# Tuning a nanobody against a reactive intermediate/imine deaminase

The surface this nanobody covers is made of two helical stretches and an adjoining loop. It is rich in glutamates, with nonpolar side chains and an exposed glycine among them. It belongs to Tigr00004, a reactive intermediate/imine deaminase from Lactobacillales. All structures and binding outcomes here come from computation, not measurement.

Target sequence: MQNTIKAVGPYSAYRKSGNLIFISGQLPIDPNTNAIVSGNIEEQTEQSLKNLKELLEEQNLDMSAIVKTTVFLADIKDFNTVNEIYSGFFESPYPSRSAFQVAALPKGALIEIEAIAQGE

Starting nanobody: ELQLVESGGGLVQAGGSLTVSCAASGFSFRLYPMGWSRQAPGKERELVAAINFFDSTYYADTVKGRFTISRDNAKNTLYLQMNSLKPEDTAMYYCAKLLLMDRDNATYWGQGTQVTVSG

Predicted structure:
């Protein structure tokens, strides 16, 4: 992938500590347009997960390296839809996970996903 | 409206081959893990094959090496190619929209298509 997910503020896209990699929350921003993909939760979930995957690939890792996710939802009623799509991006053993509704997400996003991965 | 419509079942002799298909509609097919479950008379339904967003696959030990799951996202169609069929494969085969890839935990099933293996 030619376009790299980059931090646009006073934070890093990821930080390494020991063999753990702490990955900043991934908004569903299309890296080619720099805009949130559609208002549809399915498309936003896909994009957030793909952004996470692309950051891992920069580290020569894949989604199986993730040991923890945190899923932030604008509306908890979207949980089942998100959960079904999410399950298709992972295989057993699945990451540990927290998922919950927040008051708001940046840029009016419906979802944001952060992760901790194990390097090496 | 979400629909899963299976087809392609039938009677086949042991050692033969058969492909079953599932036409999906009413949801974003490519985004969800999909699979095939089967249920023989008097037995519990079991997941026999599944495929995820990355086209990674799961197969039950009883069918591994003989069955191949695939899909065509442009046609919203799921396939199960079944080779070297045995009488033990006789069952109703259900297309499933899955929550989990390695066990029968479907959020929706179709009506099924019957596969009968004689001999």
């Amino acid at each position: 992938m030619q376009n790299t997910i980059k931090a646009v503020g006073p934070y890093s896209a990821y930080r390494k500590s020991g063999n753990l990699i702490f990955i900043s929350g991934q908004l569903p921003i299309d890296p080619n347009t720099n805009a949130i993909v559609s208002g549809n939760i399915e498309e936003q979930t896909e994009q957030s997960l793909k952004n996470l995957k692309e950051l891992l690939e920069e580290q020569n890792l894949d989604m199986s390296a993730i040991v923890k996710t945190t899923v932030f939802l604008a509306d908890i009623k979207d949980f089942n839809t998100v959960n079904e799509i999410y399950s298709g991006f992972f295989e057993s053993p699945y990451p540990s996970r927290s998922a919950f509704q927040v008051a708001a997400l940046p840029k009016g996003a419906l979802i944001e996903i952060e992760a901790i991965a194990q390097g090496e | 409206e979400l629909q899963l419509v299976e087809s392609g079942g039938g009677l086949v002799q042991a050692g033969g081959s058969l492909t079953v298909s599932c036409a999906a509609s009413g949801f974003s097919f490519r985004l969800y893990p999909m699979g095939w479950s089967r249920q023989a008379p008097g037995k519990e339904r079991e997941l026999v094959a599944a495929i995820n967003f990355f086209d990674s696959t799961y197969y039950a030990d009883t069918v591994k090496g003989r069955f191949t799951i695939s899909r065509d996202n442009a046609k919203n169609t799921l396939y199960l190619q079944m080779n070297s069929l045995k009488p033990e494969d006789t069952a109703m085969y259900y297309c499933a929209k899955l929550l989990l890839m390695d066990r029968d935990n479907a959020t929706y099933w179709g009506q099924g298509t019957q596969v009968t293996v004689s001999g």

All three of the nanobody's binding loops take part. CDR1 lies against target Glu42, Glu46 and Ile85, CDR2 covers target Gly88, Phe89 and Glu91, and CDR3 reaches target Glu84 and Tyr94.

Each step makes one change to the incumbent, the best design so far, and is judged against it. Target residues are always labelled as such; all others belong to the binder.

## Ser28 to Ile

Changing Ser28 to Ile in CDR1 is favored by the calculation. Serine hydrogen-bonds to target Glu42, whereas isoleucine rests against it. A glutamate has a nonpolar stem beneath its charged tip, and covering that stem may be useful in this design. Ile28 is carried forward.

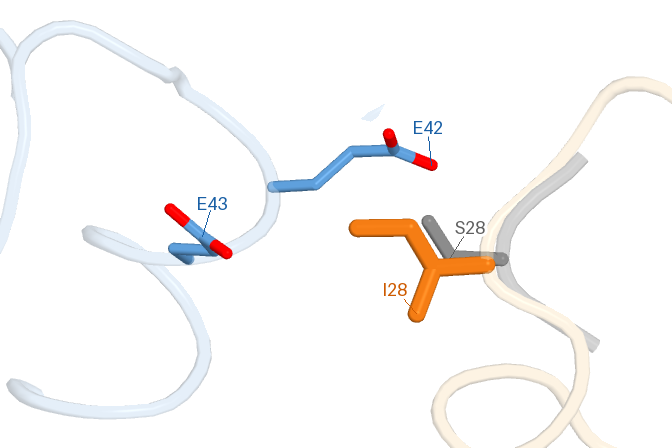
Ser28 to Ile beside target Glu42 and Glu43, with the old side chain gray, the new one orange and the target's residues blue. These views use one predicted model apiece and draw its polar contacts as dashes; a bond that most other predictions lack is treated as absent in the text.

## Phe54 to Leu

In CDR2, Phe54 to Leu is predicted to be severely damaging. The phenylalanine lies against target Lys53 and Phe89, and with leucine the nanobody cannot be placed reliably. The smaller side chain probably cannot replace the ring's broad face. Phe54 stays.

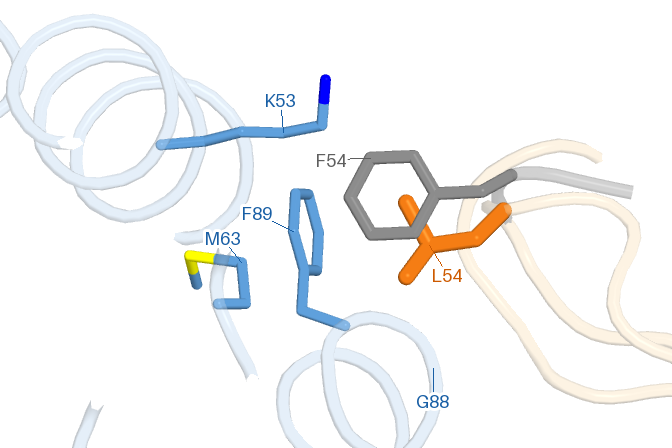
Phe54 to Leu, with target Lys53, Met63, Gly88 and Phe89.

## Ser56 to Pro

Ser56 to Pro, also in CDR2, is predicted to be tolerated, with no gain. The hydrogen bond to target Glu91 goes, and proline finds no lasting partner. Asn52 leaves target Gly88 and Phe54 leaves target Lys53 and Phe89, while Leu31 meets target Glu43 and Phe53 meets target Gly88. These shifts may offset one another. The incumbent stands.

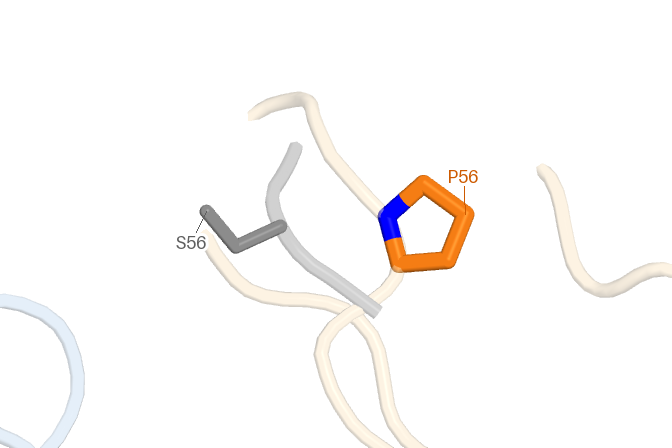
Ser56 to Pro, with the old binder laid onto the new pose.

## Tyr32 to Leu

The calculation strongly disfavors Tyr32 to Leu. This CDR1 tyrosine hydrogen-bonds to target Glu42 and presses against target Glu42, Glu84 and Ile85, spanning both helical stretches. Leucine has neither its reach nor its hydroxyl, which may be why no dependable complex emerges. Tyr32 is retained.

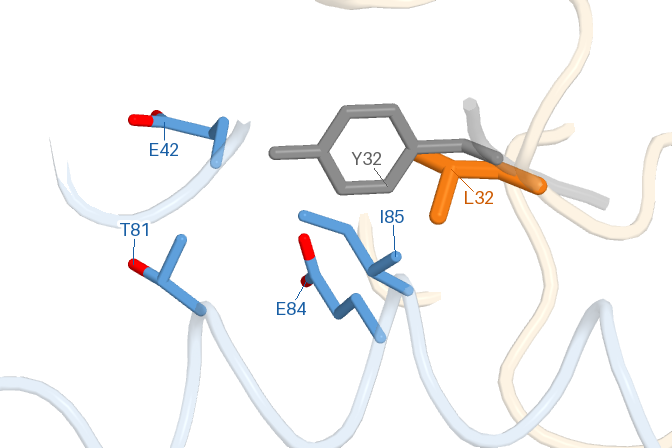
Tyr32 to Leu among target Glu42, Thr81, Glu84 and Ile85.

## Phe53 to Tyr

Phe53 to Tyr in CDR2 is predicted to be advantageous. The ring still sits against target Glu46 and Phe89, but now hydrogen-bonds to that glutamate, and the model also shows a main-chain hydrogen bond with target Gly88. The likely benefit is a donor for the carboxylate at no cost in packing. Tyr53 joins Ile28 in the incumbent.

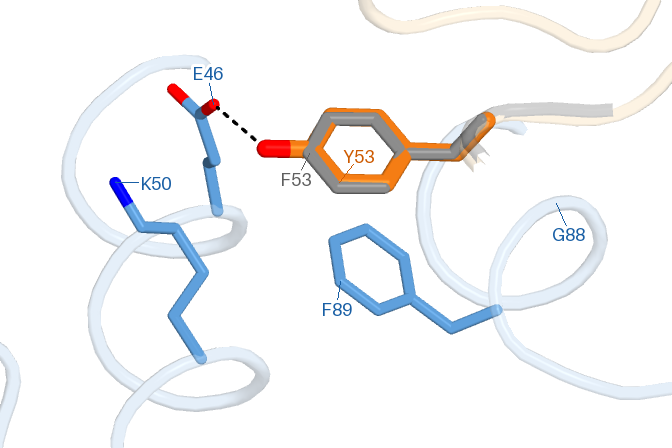
Phe53 to Tyr, with target Glu46, Lys50, Gly88 and Phe89.

## Tyr32 to Lys

Tyr32 to Lys is heavily disfavored by the calculation. A positive charge might seem suited to a place between target Glu42 and Glu84, yet the variant yields no trustworthy binding arrangement. Charge apparently cannot stand in for the tyrosine's ring and hydroxyl, and the change is dropped.

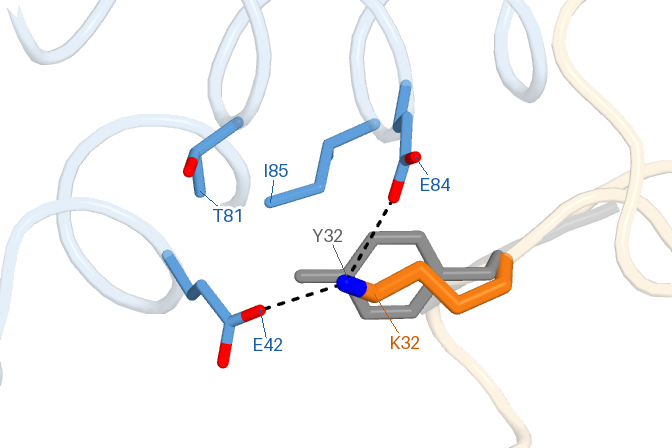
Tyr32 to Lys among target Glu42, Thr81, Glu84 and Ile85.

## Leu31 to Tyr

Changing Leu31 to Tyr in CDR1 is predicted to be very damaging. Tyrosine keeps leucine's contacts with target Glu42, Glu46 and Ile85 and adds a hydrogen bond to target Glu46. Met101 and Asp102 also gain hydrogen bonds, to target Tyr94 and Ser92 respectively.

However, Ile28 and Tyr32 no longer pack against target Glu42, and Ser56 loses its bond to target Glu91. The larger ring may push its neighbors out of place, so that new hydrogen bonds accompany a poorer fit. Leu31 stays.

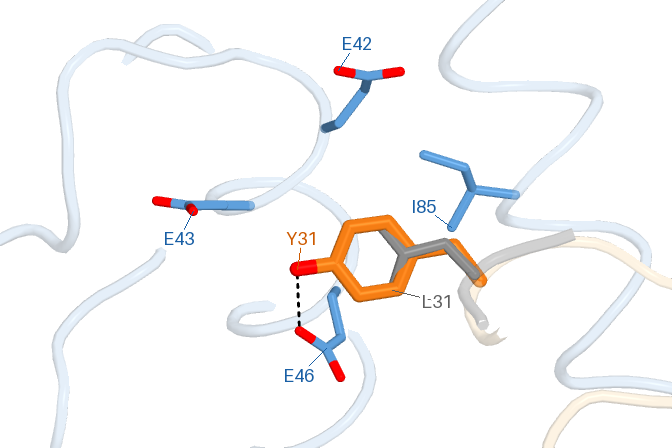
Leu31 to Tyr, with target Glu42, Glu43, Glu46 and Ile85.

## Ser56 to Trp

The calculation disfavors Ser56 to Trp. A hydrogen bond to target Glu91 gives way to a large ring leaning on that residue. Since proline loses the same bond without penalty, bulk beside the carboxylate is the likelier problem. The incumbent is unchanged.

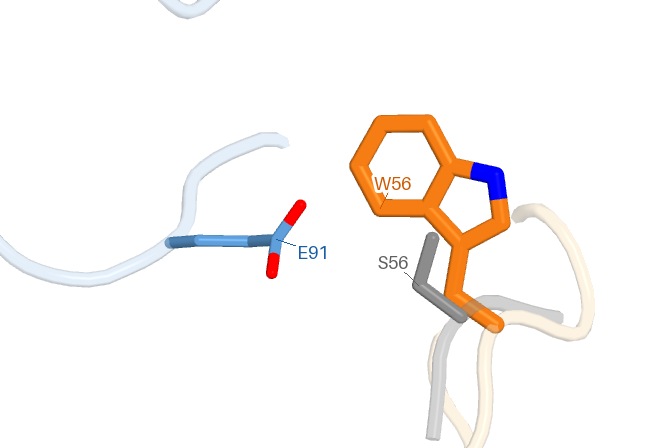
Ser56 to Trp beside target Glu91.

## Ser56 to Lys

Ser56 to Lys is neither favored nor disfavored by the calculation. In place of serine's hydrogen bond, lysine lies along target Glu91 and forms a salt bridge with it. The cost of ordering a flexible side chain and stripping water from the charges may cancel the attraction. Ser56 remains.

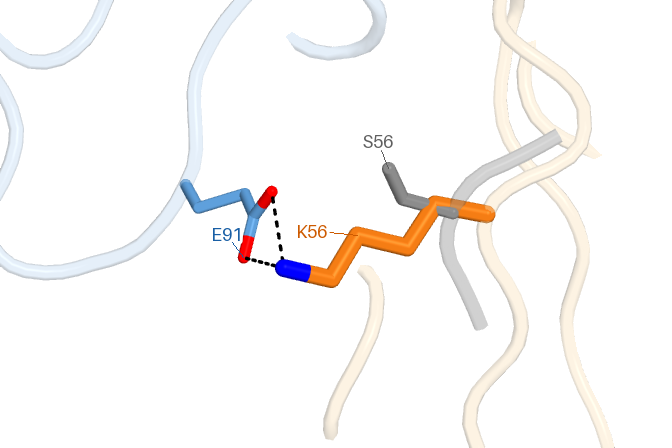
Ser56 to Lys beside target Glu91.

## Tyr32 to Leu, revisited

Made now with Tyr53 present, Tyr32 to Leu is predicted to be damaging, though less so than before. This time the complex can be modelled: leucine touches target Glu84 and Ile85 but loses tyrosine's hold on target Glu42, and Thr107 stops packing against target Glu84. This supports the idea that Tyr32 matters by bridging the helices, and it is kept.

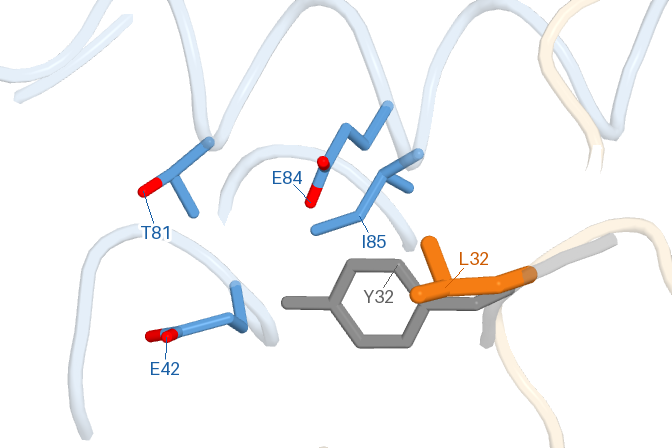
Tyr32 to Leu, with target Glu42, Thr81, Glu84 and Ile85.

## Thr107 to Ile

In CDR3, Thr107 to Ile comes out neutral in the calculation. Isoleucine stays against target Glu84 but cannot make threonine's hydrogen bond to it, and Tyr32 loses its packing against target Glu42. The threonine hydroxyl seems dispensable, but with nothing gained the incumbent stands.

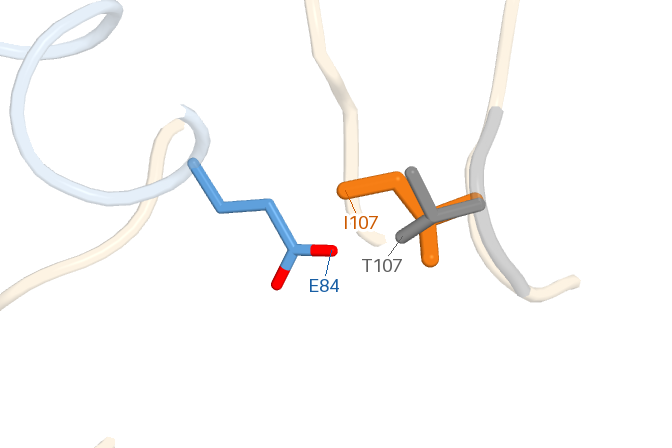
Thr107 to Ile beside target Glu84.

## Pro33 to Leu

The calculation favors Pro33 to Leu in CDR1. Proline rests on target Gly88, whereas leucine settles against target Ser87, and Met101 gains a backbone hydrogen bond to target Tyr94. Longer nonpolar reach or release of proline's backbone constraint could be responsible. The incumbent now carries Ile28, Leu33 and Tyr53.

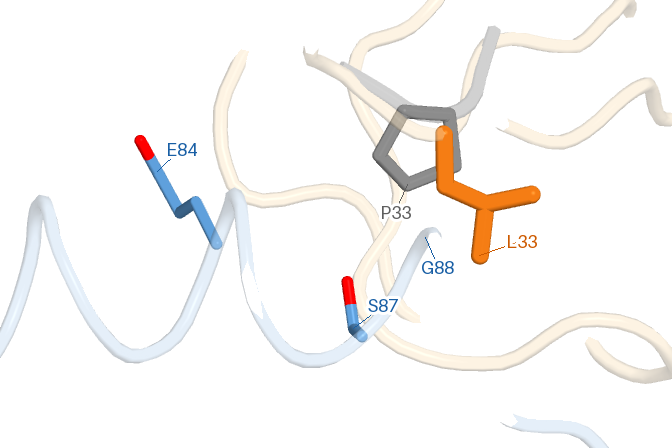
Pro33 to Leu, with target Glu84, Ser87 and Gly88.

## Ile28 to Ser

Returning Ile28 to Ser is predicted to be tolerated, with little difference either way. Packing against target Glu42 and Glu43 is exchanged for the original hydrogen bond to target Glu42. Isoleucine's earlier advantage does not reappear, which suggests that a change's value depends on the rest of the interface. Ile28 stays.

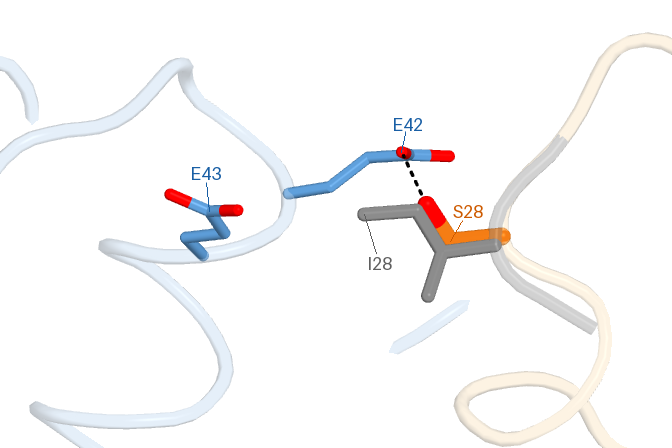
Ile28 to Ser beside target Glu42 and Glu43.

## Leu99 to Tyr

Leu99 to Tyr in CDR3 is disfavored by the calculation. Leucine lies across target Asn83 and Glu84. Tyrosine keeps the first contact and gains a hydrogen bond there, along with a backbone bond to target Ser87, but it leaves target Glu84, and Leu33 comes away from target Ser87. The lost packing seems to outweigh the polar gains, so Leu99 is retained.

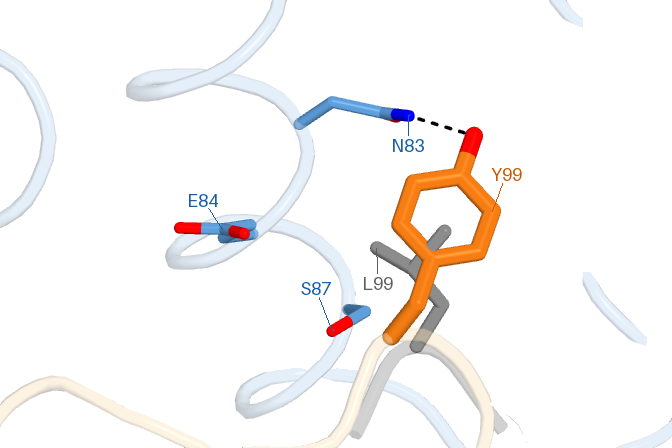
Leu99 to Tyr, with target Asn83, Glu84 and Ser87.

## Leu33 to Ile

Leu33 to Ile is predicted to be tolerated, leaving the variant level with the incumbent. Isoleucine touches target Gly88 in addition to target Ser87. Meanwhile, hydrogen bonds from Asn52 to target Glu91 and from the Tyr53 backbone to target Gly88 disappear, as does contact between Phe54 and target Met63. Either branched side chain appears to serve, and Leu33 remains.

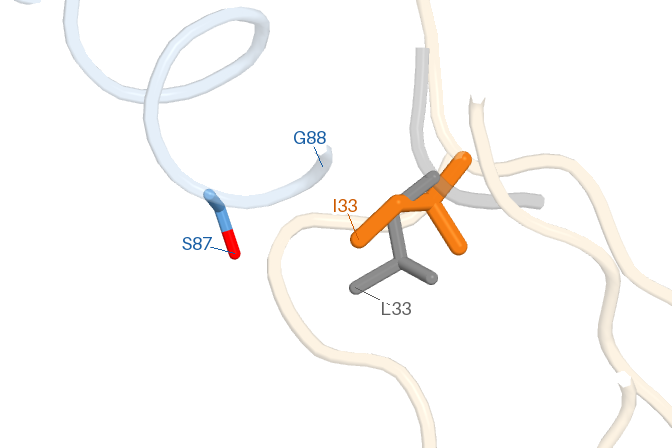
Leu33 to Ile beside target Ser87 and Gly88.

## Leu31 to Met

The calculation is indifferent to Leu31 to Met. Methionine preserves the contacts with target Glu42, Glu46 and Ile85 and extends to target Glu43, while Tyr32 stops packing against target Glu42. A slim, flexible chain presumably fits where tyrosine's rigid ring is disruptive. The incumbent keeps Leu31.

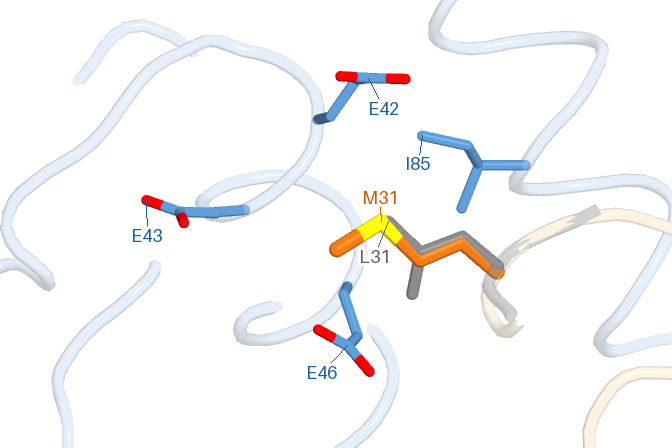
Leu31 to Met, with target Glu42, Glu43, Glu46 and Ile85.

## Lys97 to Ala

Lys97 to Ala in CDR3 is predicted to be highly damaging. Lysine forms a salt bridge with target Glu84, and with alanine no convincing complex is found. That charge pair may anchor the loop, although the lysine could also support its shape. Lys97 stays.

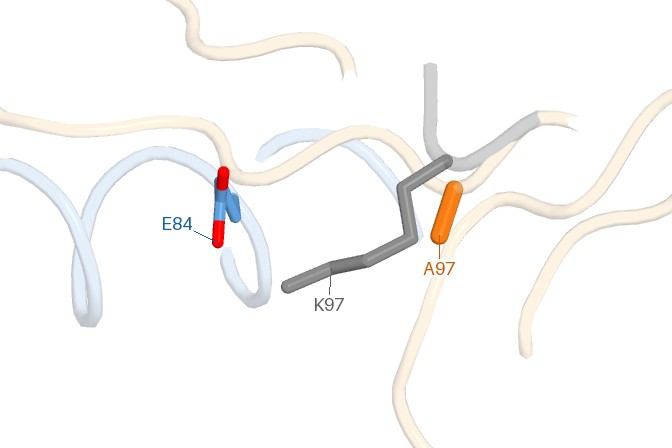
Lys97 to Ala near target Glu84, with the variant laid onto the earlier design's pose.

## Ile28 to Leu

Changing Ile28 to Leu is predicted to be tolerated but brings no advantage. Where isoleucine touches target Glu42 and Glu43, leucine touches the former and adds a backbone hydrogen bond to it. The position seems to accept several ways of meeting this glutamate, and the incumbent holds.

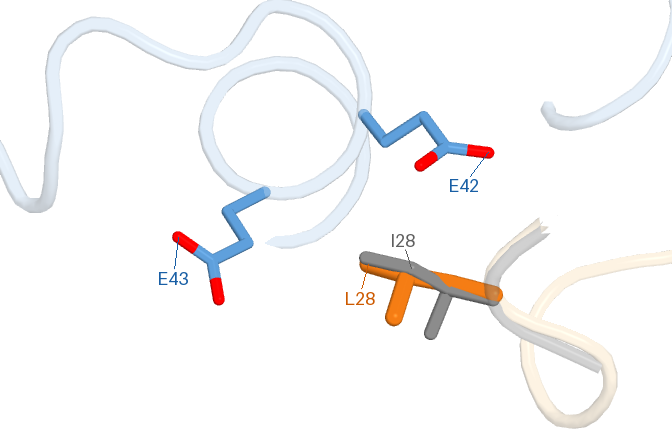
Ile28 to Leu beside target Glu42 and Glu43.

## The resulting design

The best design overall combines Ser28 to Ile, Pro33 to Leu and Phe53 to Tyr. The calculation strongly favors it over the starting nanobody, although confidence in its modelled interface is moderate.

Final nanobody: ELQLVESGGGLVQAGGSLTVSCAASGFIFRLYLMGWSRQAPGKERELVAAINYFDSTYYADTVKGRFTISRDNAKNTLYLQMNSLKPEDTAMYYCAKLLLMDRDNATYWGQGTQVTVSG

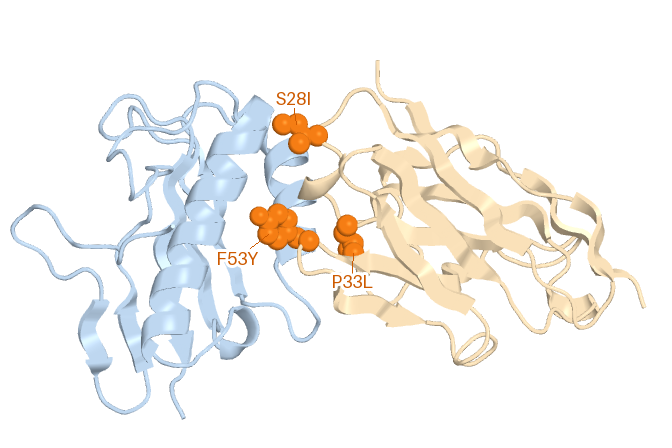
The whole final complex, with the target pale blue, the binder pale orange and the side chains that differ from the start as orange spheres.

## What this target wants from a binder

The predictions favor a binder that covers this acidic surface with well-fitted side chains and places polar groups selectively. Tyr32, Phe54 and Lys97 appear to carry the interface: a tyrosine spanning target Glu42, Glu84 and Ile85, an aromatic ring against target Lys53, Met63 and Phe89, and a positive charge paired with target Glu84.

Around them, the calculation prefers tyrosine at binder position 53, where it can hydrogen-bond to target Glu46. It also favors aliphatic side chains: leucine or isoleucine at 33, leucine or methionine at 31, and leucine at 99. Other positions are more permissive. Position 28 accepts isoleucine, leucine or serine once Leu33 and Tyr53 are present, 56 accepts serine, proline or lysine, and 107 accepts threonine or isoleucine.

The predictions argue against removing the rings at 32 and 54 or the lysine at 97, and against introducing tyrosine at 31 or 99 or tryptophan at 56. An extra hydrogen bond or salt bridge does not by itself improve predicted binding, and it looks most promising where the existing packing survives.